Student: The target is a META domain-containing protein from Paracoccaceae. Its sequence: MTLRLAALAFALATLALPARADLAGEVPQVLRLQWSLAEVDGQPAGYPATFSLGDDGRISGQAPCNRYFGGVDGTLPDFRPTGLGATRMACDQLAQEQAYLTLLQGADRLTWSDCELHISGAGHFLVFRRPLD

The starting design is an 87-residue minibinder: MRIEFQDPELEEEFREVRPDVEEAEREFAEVRAQDLRGIEASFPDGSELLLYILNGEPYDVLETPEGERFFFLYDEDTDTYLLVGSN

In silico complex, binder last:
Amino acid sequence: MTLRLAALAFALATLALPARADLAGEVPQVLRLQWSLAEVDGQPAGYPATFSLGDDGRISGQAPCNRYFGGVDGTLPDFRPTGLGATRMACDQLAQEQAYLTLLQGADRLTWSDCELHISGAGHFLVFRRPLD
Amino acid sequence: MRIEFQDPELEEEFREVRPDVEEAEREFAEVRAQDLRGIEASFPDGSELLLYILNGEPYDVLETPEGERFFFLYDEDTDTYLLVGSN
């Protein structure tokens, strides 16, 4: 299959341009909590995941198998992950993990309330809730 | 396990951090074996082999403790990591 060669050429072009990104402005301290994934596209999440956003503009969290992290561009509620990295451990939910990270990478908006954090983009919605007190 | 290079300049950059490519191949194989078993793994020098998704495409990335990144595409059929970029 020659599709690999075309993907390689395309990938090299995109690798040459990753923007260094930090969120502009102050990041509310409530976003530093470990938010737990509750829903994907209006349905209960079928796997565990967490999300936090630091004041340095960096994402961190736990996906079903692996820890993940990355940078973000924008000023909230404008929120665009610039590249997510993760450890590579195998587990039974690795396919769900890869789908989650793909959805998160496509985000362009983050909003929050007292009890929920919403991340959306590319026609998808993620709902997170804070841990119960 | 094999490490291959898209061009000679990438090979030179990689060899600055891994002069013995055969040893690097053995290290990549061990890290992959531990990852497949669900065991957290790192290289002796503290580097990590990470998954990055960039513009919707997955890469295997060797990230050194100094923050250098080497981007690989992995071919399961040939058990080969092809170095395609660095930064």
């Amino acid at each position: 299959m020659t599709l690999r060669l075309a993907a390689l050429a395309f990938a090299l072009a995109t690798l040459a341009l990753p923007a260094r990104a930090d969120l502009a402005g102050e990041v509310p301290q409530v976003l530093r909590l470990q938010w737990s994934l509750a829903e994907v596209d209006g349905q209960p999440a079928g796997y565990p995941a967490t999300f936090s956003l630091g004041d340095d503009g960096r994402i961190s969290g736990q996906a079903p198998c692996n820890r993940y992290f990355g940078g973000v561009d924008g000023t909230l509620p404008d929120f665009r992950p610039t590249g997510l990295g993760a450890t590579r451990m195998a587990c039974d939910q690795l396919a769900q993990e890869q789908a989650y990270l793909t959805l998160l990478q496509g985000a362009d908006r983050l909003t929050w309330s007292d009890c929920e954090l919403h991340i959306s983009g590319a026609g998808h919605f993620l709902v997170f809730r804070r841990p119960l007190d | 396990m094999r490490i291959e290079f898209q061009d000679p300049e990438l090979e030179e950059e990689f060899r600055e951090v891994r002069p013995d490519v055969e040893e690097a191949e053995r290290e990549f194989a061990e890290v992959r074996a531990q990852d497949l078993r669900g065991i957290e793994a790192s290289f002796p020098d503290g580097s990590e082999l990470l998954l990055y998704i960039l513009n919707g495409e997955p890469y295997d990335v060797l990230e050194t403790p100094e923050g250098e990144r080497f981007f690989f595409l992995y071919d399961e059929d040939t058990d080969t990591y092809l170095l395609v970029g660095s930064n």

Where does it sit?

Tutor: Its second strand pairs with the target's backbone at L84 and A86, near target F69, L101 and the loop carrying R88. All structures and outcomes here are computed rather than measured, with each effect drawn from comparing predicted interfaces. Every variant is built on and judged against the best design so far, the reference.

Student: Binder G38 grazes target M89 and A90, and binder Y52 rests on L84 and G85. Give me a call on G38A with Y52Q: keep, cut, or indifferent?

Tutor: Cut; predicted binding worsens sharply, and no reliable pose emerges. Losing the aromatic ring may be responsible, but the edits aren't separated.

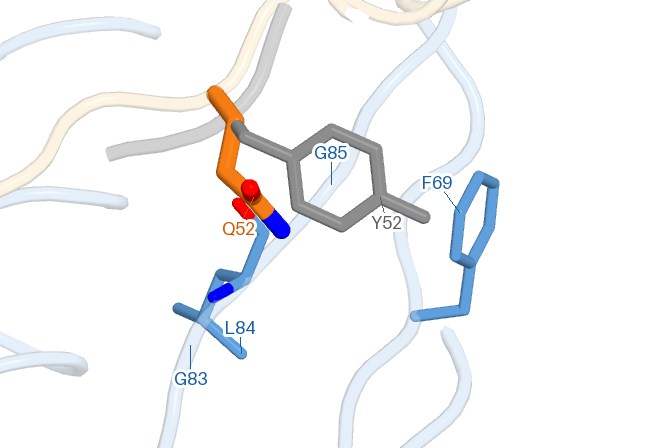
Y52Q overlaid on the reference pose, with the old side chain gray, the new one orange, and target F69, G83, L84 and G85 blue. In every panel, a dashed line is a polar contact in that particular model; the text goes by what most predictions agree on, which may be fewer bonds.

Student: Binder D35, in helix 2, salt-bridges target R88 and bonds to A90's backbone. Binder I53 pairs with L84 and touches L101. Does D35Y with I53L gain affinity?

Tutor: Yes, predicted affinity improves, making this the reference. Both backbone bonds survive, L53 still touches L101, and Y35 spreads across target R88, M89, A90 and L94. Broader packing plausibly outweighs the lost salt bridge, though neither edit earns sole credit.

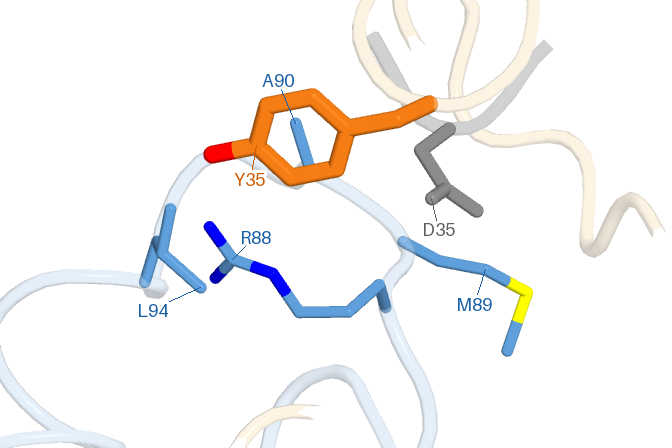
D35Y beside target R88, M89, A90 and L94.

Student: Binder L49, on strand 2, now only brushes target R88. Which direction does affinity move with L49Q?

Tutor: Downward, in the prediction. Glutamine also brushes R88, while binder L51 stops packing against A86. Perhaps leucine helps seat the strand.

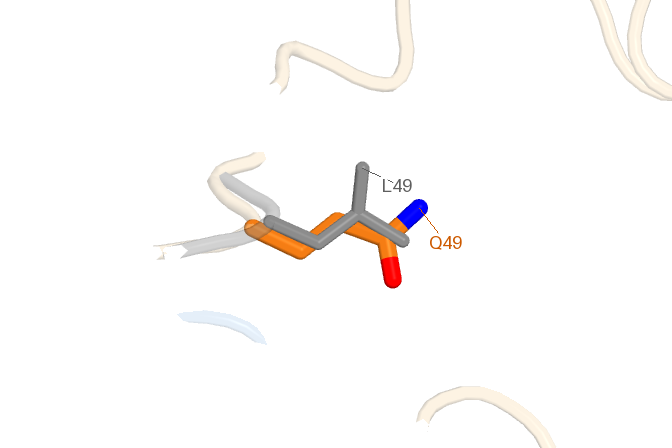
L49Q, with no target residue close enough to draw.

Student: Binder L51 pairs with target A86 and lies against A86 and R88; binder D60 salt-bridges R88. Keep or cut L51E with D60I?

Tutor: Cut; modelled binding is far worse, with no dependable pose. A charge on a packing surface and a removed salt bridge could each be costly.

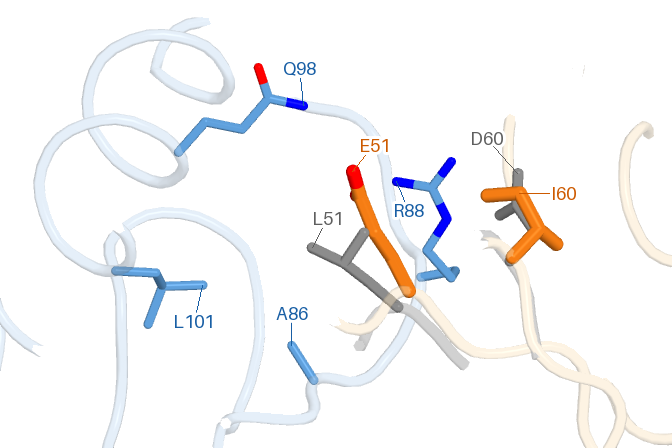
L51E and D60I overlaid on the reference pose, near target A86, R88, Q98 and L101.

Student: Binder loop residue E40 salt-bridges target R67 and touches T87 and M89. Is E40A, with L51H at the A86 contact, an affinity gain?

Tutor: No, predicted affinity drops steeply, and the binder's placement is uncertain. Alanine cannot form the bridge and histidine is more polar than leucine; either might matter.

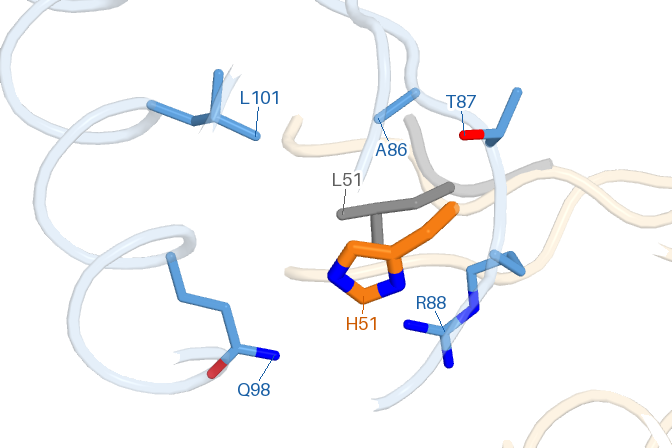
L51H overlaid on the reference pose, near target A86, T87, R88, Q98 and L101.

Student: Binder L36 skims target A90. Where does affinity go with L36F plus E40N, which neutralizes R67's partner?

Tutor: Far downward, as computed. F36 still skims A90. N40 retains the T87 and M89 contacts and hydrogen-bonds to R88's backbone, which may be a poor substitute for the salt bridge.

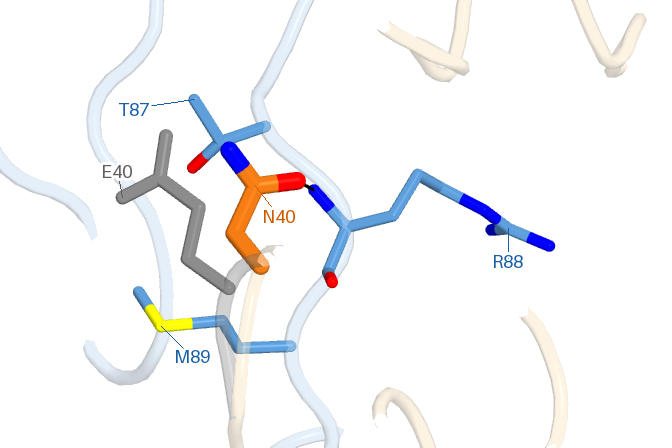
E40N beside target T87, R88 and M89.

Student: Binder Y52 now lies on target F69 and G85, while E40 bridges to R67. Your call on E40K with Y52H?

Tutor: Cut; expected binding is much weaker, without a trustworthy pose. Lysine could repel R67, and histidine offers less packing surface.

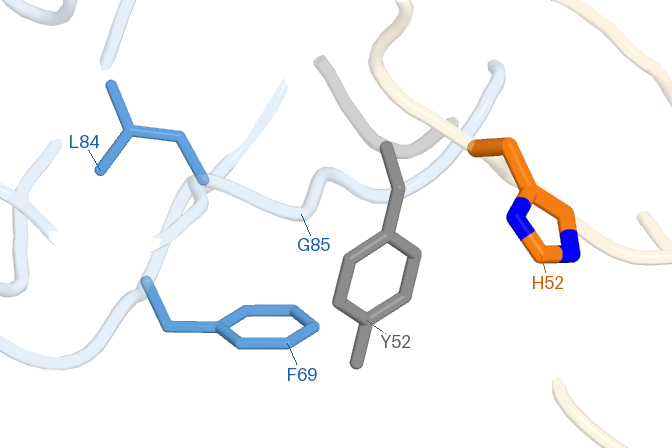
Y52H beside target F69, L84 and G85.

Student: Is Y52V alone, at that same F69 and G85 patch, a gain-of-affinity edit?

Tutor: No, it greatly reduces predicted affinity and leaves no convincing pose. This isolates position 52, suggesting that valine is too small to cover the patch.

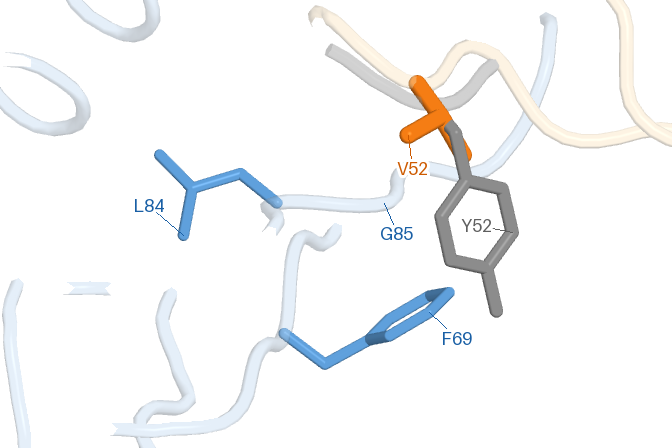
Y52V overlaid on the reference pose, near target F69, L84 and G85.

Student: Binder Y35 covers target R88 through A90 plus L94, and Y52 covers F69 and G85. Which way does affinity move with Y35W and Y52W?

Tutor: It stays roughly put in the prediction, so the reference stands. W35 keeps its backbone bond but packs only against R88, while W52 adds target L17, P18, G83 and L84. The gains and losses may cancel.

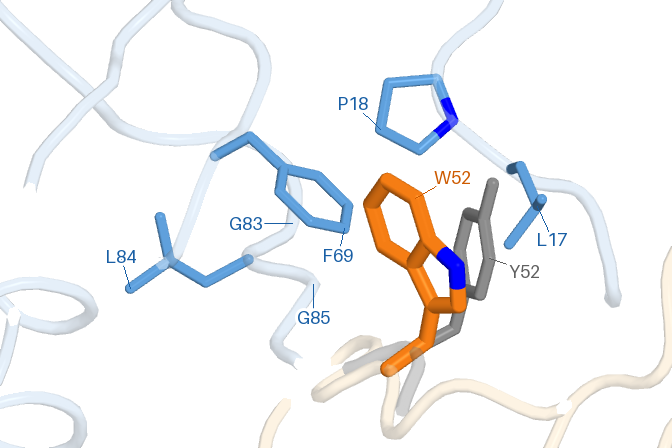
Y52W beside target L17, P18, F69, G83, L84 and G85.

Student: Binder L54 lightly contacts target G83 and Q105. Keep or cut L54M with E40D, which shortens R67's partner?

Tutor: Cut; computed binding falls heavily. M54 just grazes Q105, and D40 touches T87 and M89 without bridging to R67. Reach probably matters as well as charge, though L54M may contribute.

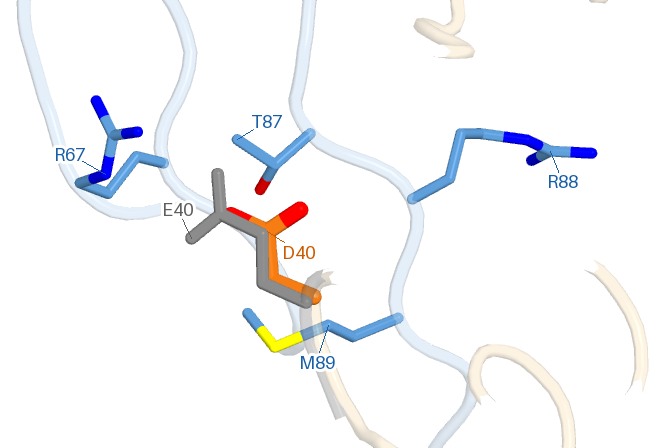
E40D beside target R67, T87, R88 and M89.

Student: Binder L53 pairs with target L84 and leans on L101. Does L53F raise affinity?

Tutor: No, predicted affinity is about unchanged, so leucine stays. Phenylalanine keeps the backbone bond and contacts L84, L101 and Q105. The extra bulk seems tolerated but unrewarded.

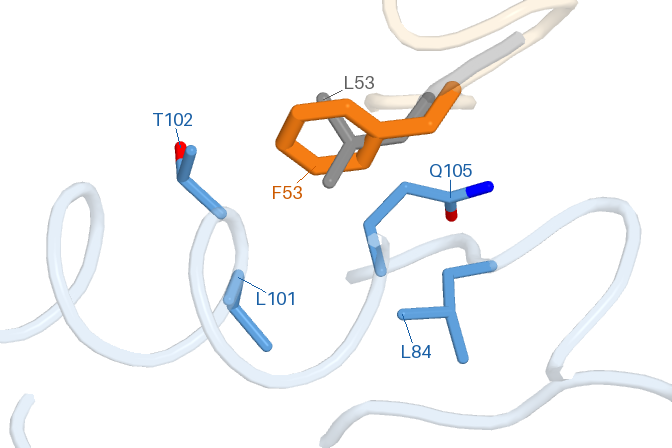
L53F beside target L84, L101, T102 and Q105.

Student: Binder L51 sits against target A86 and R88; binder loop residue N55 has no lasting contact. Where do L51F and N55D take affinity?

Tutor: Upward, as modelled, and both enter the reference. F51 preserves leucine's contacts and reaches target L101, while D55 only brushes L15 and Q105. Better hydrophobic filling is plausible, but their contributions aren't separated.

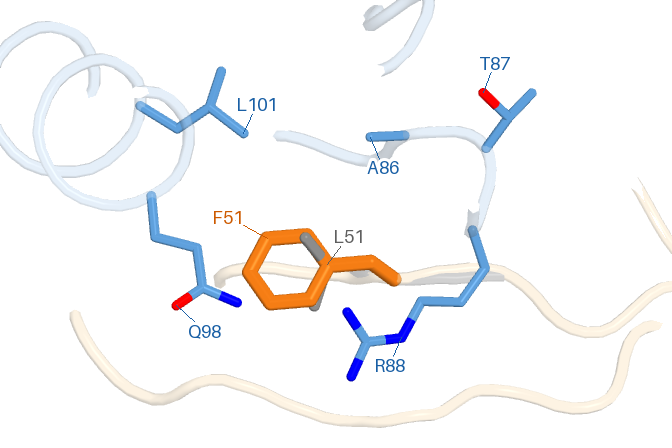
L51F beside target A86, T87, R88, Q98 and L101.

Student: Binder Q6, in a loop, grazes target L8, and D60 on strand 3 bridges to R88. Your call on Q6V with D60Q?

Tutor: Cut; predicted binding worsens greatly, and no pose is reliable. Both variants that remove D60 fare badly, which points toward its salt bridge, although each carries another edit.

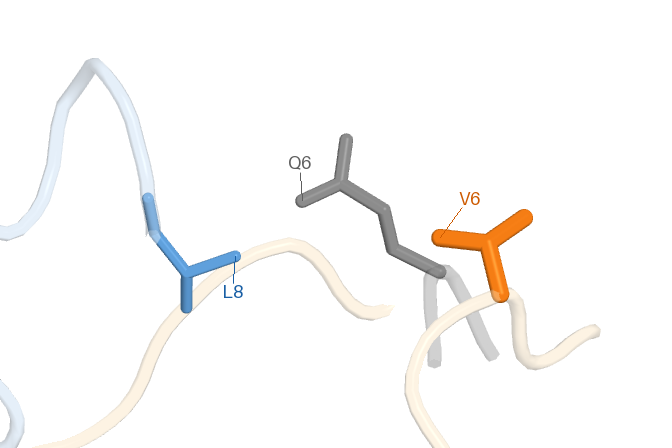
Q6V overlaid on the reference pose, near target L8.

Student: Binder P8, in helix 1, makes no consistent target contact. Is P8E an affinity gain?

Tutor: No, it lowers expected affinity. E8 makes no consistent contact either, but the binder shifts, bringing its Y52 and L54 against target L17 and its Y59 against L15. These contacts don't explain the loss.

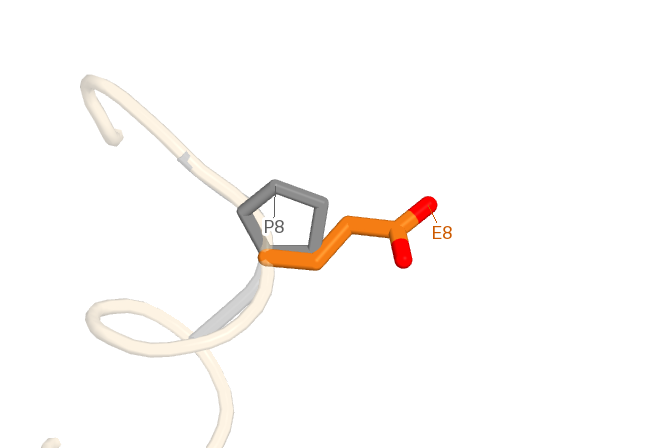
P8E, with no target residue close enough to draw.

Student: Binder E9 in helix 1 and Y59 on strand 3 also lack stable contacts in this reference. Which direction for E9D with Y59N?

Tutor: Steeply downward for predicted affinity. Neither new residue engages the target, yet the pose moves, separating binder Y35 from L94, F51 from L101 and L53 from T102. The effect looks indirect, possibly through the binder's fold.

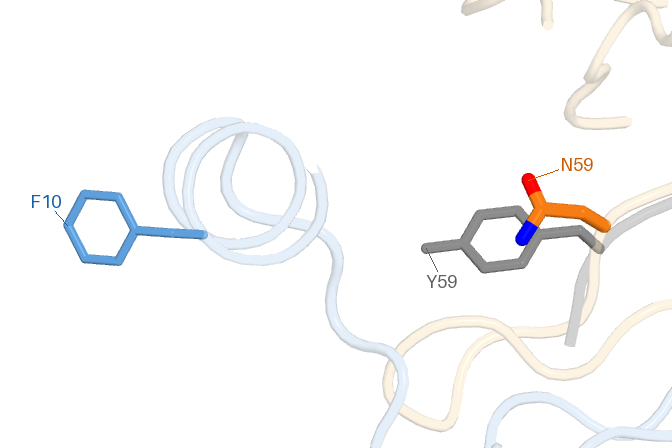
Y59N near target F10.

Student: Binder F51 nestles against target A86, R88 and L101. F51G: keep, cut, or indifferent?

Tutor: Cut; modelled binding is far weaker. The backbone bond to A86 remains, but the side-chain packing vanishes and the pose shifts, with binder Y35 losing L94 and L53 losing L101. Strand pairing apparently needs a hydrophobic anchor here.

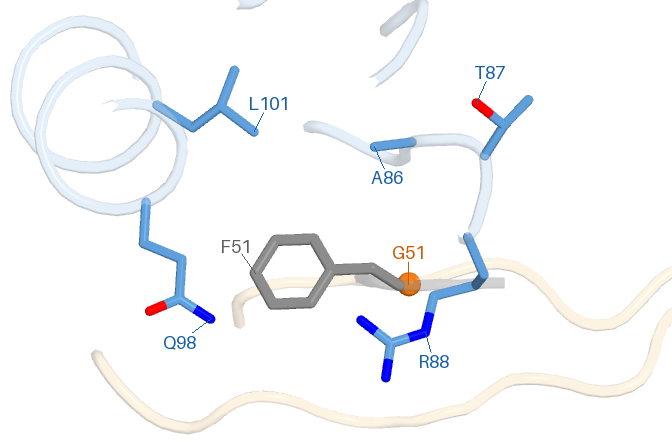
F51G beside target A86, T87, R88, Q98 and L101.

Student: Binder F71, on strand 4, currently has no persistent target contact. Does F71M improve affinity?

Tutor: No, predicted affinity falls sharply. M71 touches target L15, A16 and L17, but the binder repositions, losing E40's packing against M89 and G56's hydrogen bond to Q105. The new contacts may come at the expense of a better arrangement.

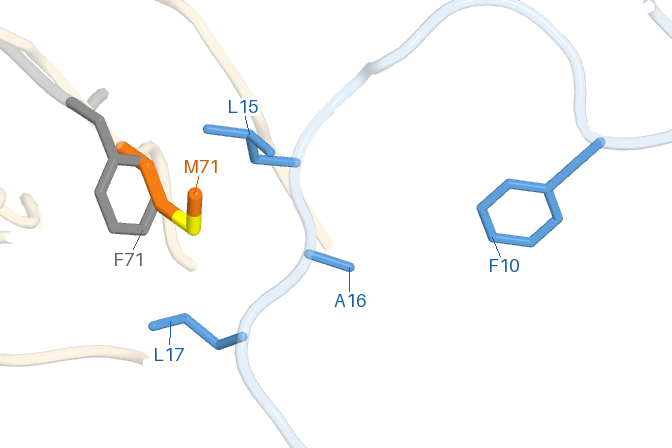
F71M beside target F10, L15, A16 and L17.

Student: Binder V61, on strand 3, has no regular contact either. Which way does affinity move with V61A?

Tutor: Upward, by prediction, so this becomes the reference. A61 has no steady contact itself, but binder L49 now meets target R88, and binder R69 meets L17. A smaller side chain might let the sheet settle differently, though the contacts don't establish that.

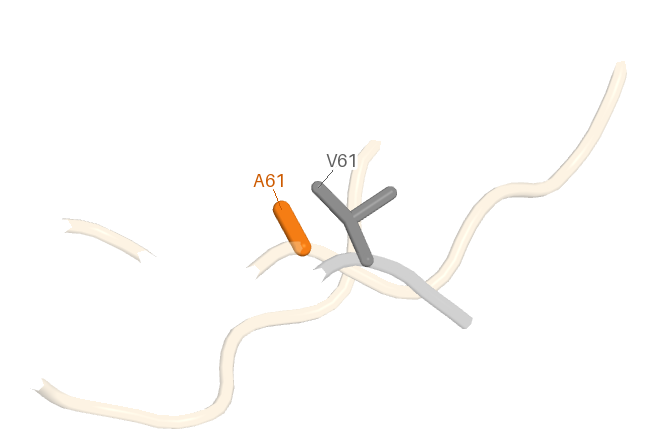
V61A, with no target residue close enough to draw.

Student: Which design is best overall?

Tutor: The one carrying D35Y, L51F, I53L, N55D and V61A. Its predicted binding is far better than the start's, with a confidently modelled interface. Its sequence: MRIEFQDPELEEEFREVRPDVEEAEREFAEVRAQYLRGIEASFPDGSELLFYLLDGEPYDALETPEGERFFFLYDEDTDTYLLVGSN

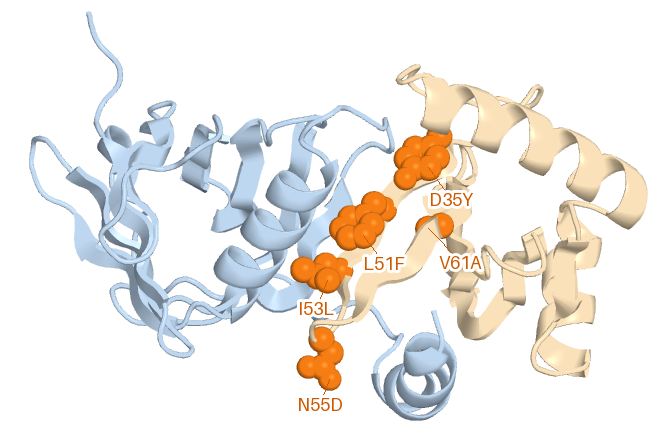
The final complex, with the target pale blue, the binder pale orange, and side chains that differ from the start as orange spheres.

Student: What does this target want from a binder?

Tutor: The predictions favor a strand paired with target L84 and A86 and lined with substantial hydrophobic side chains. On the binder, that means phenylalanine at 51 reaching L101, a large aromatic at 52 over F69 and G85, and leucine or phenylalanine at 53. Around that strand, they favor tyrosine at 35 across the R88 loop, glutamate at 40 for R67, aspartate at 60 for R88, and a small alanine at 61. The evidence for 35, 40 and 60 comes only from paired edits.

They disfavor small or polar replacements at 51 and 52, glutamine at 49, shortening E40, and removing the charge at 40 or 60. They also argue for care at positions such as 8 and 71, where editing a residue with little target contact can shift the whole pose.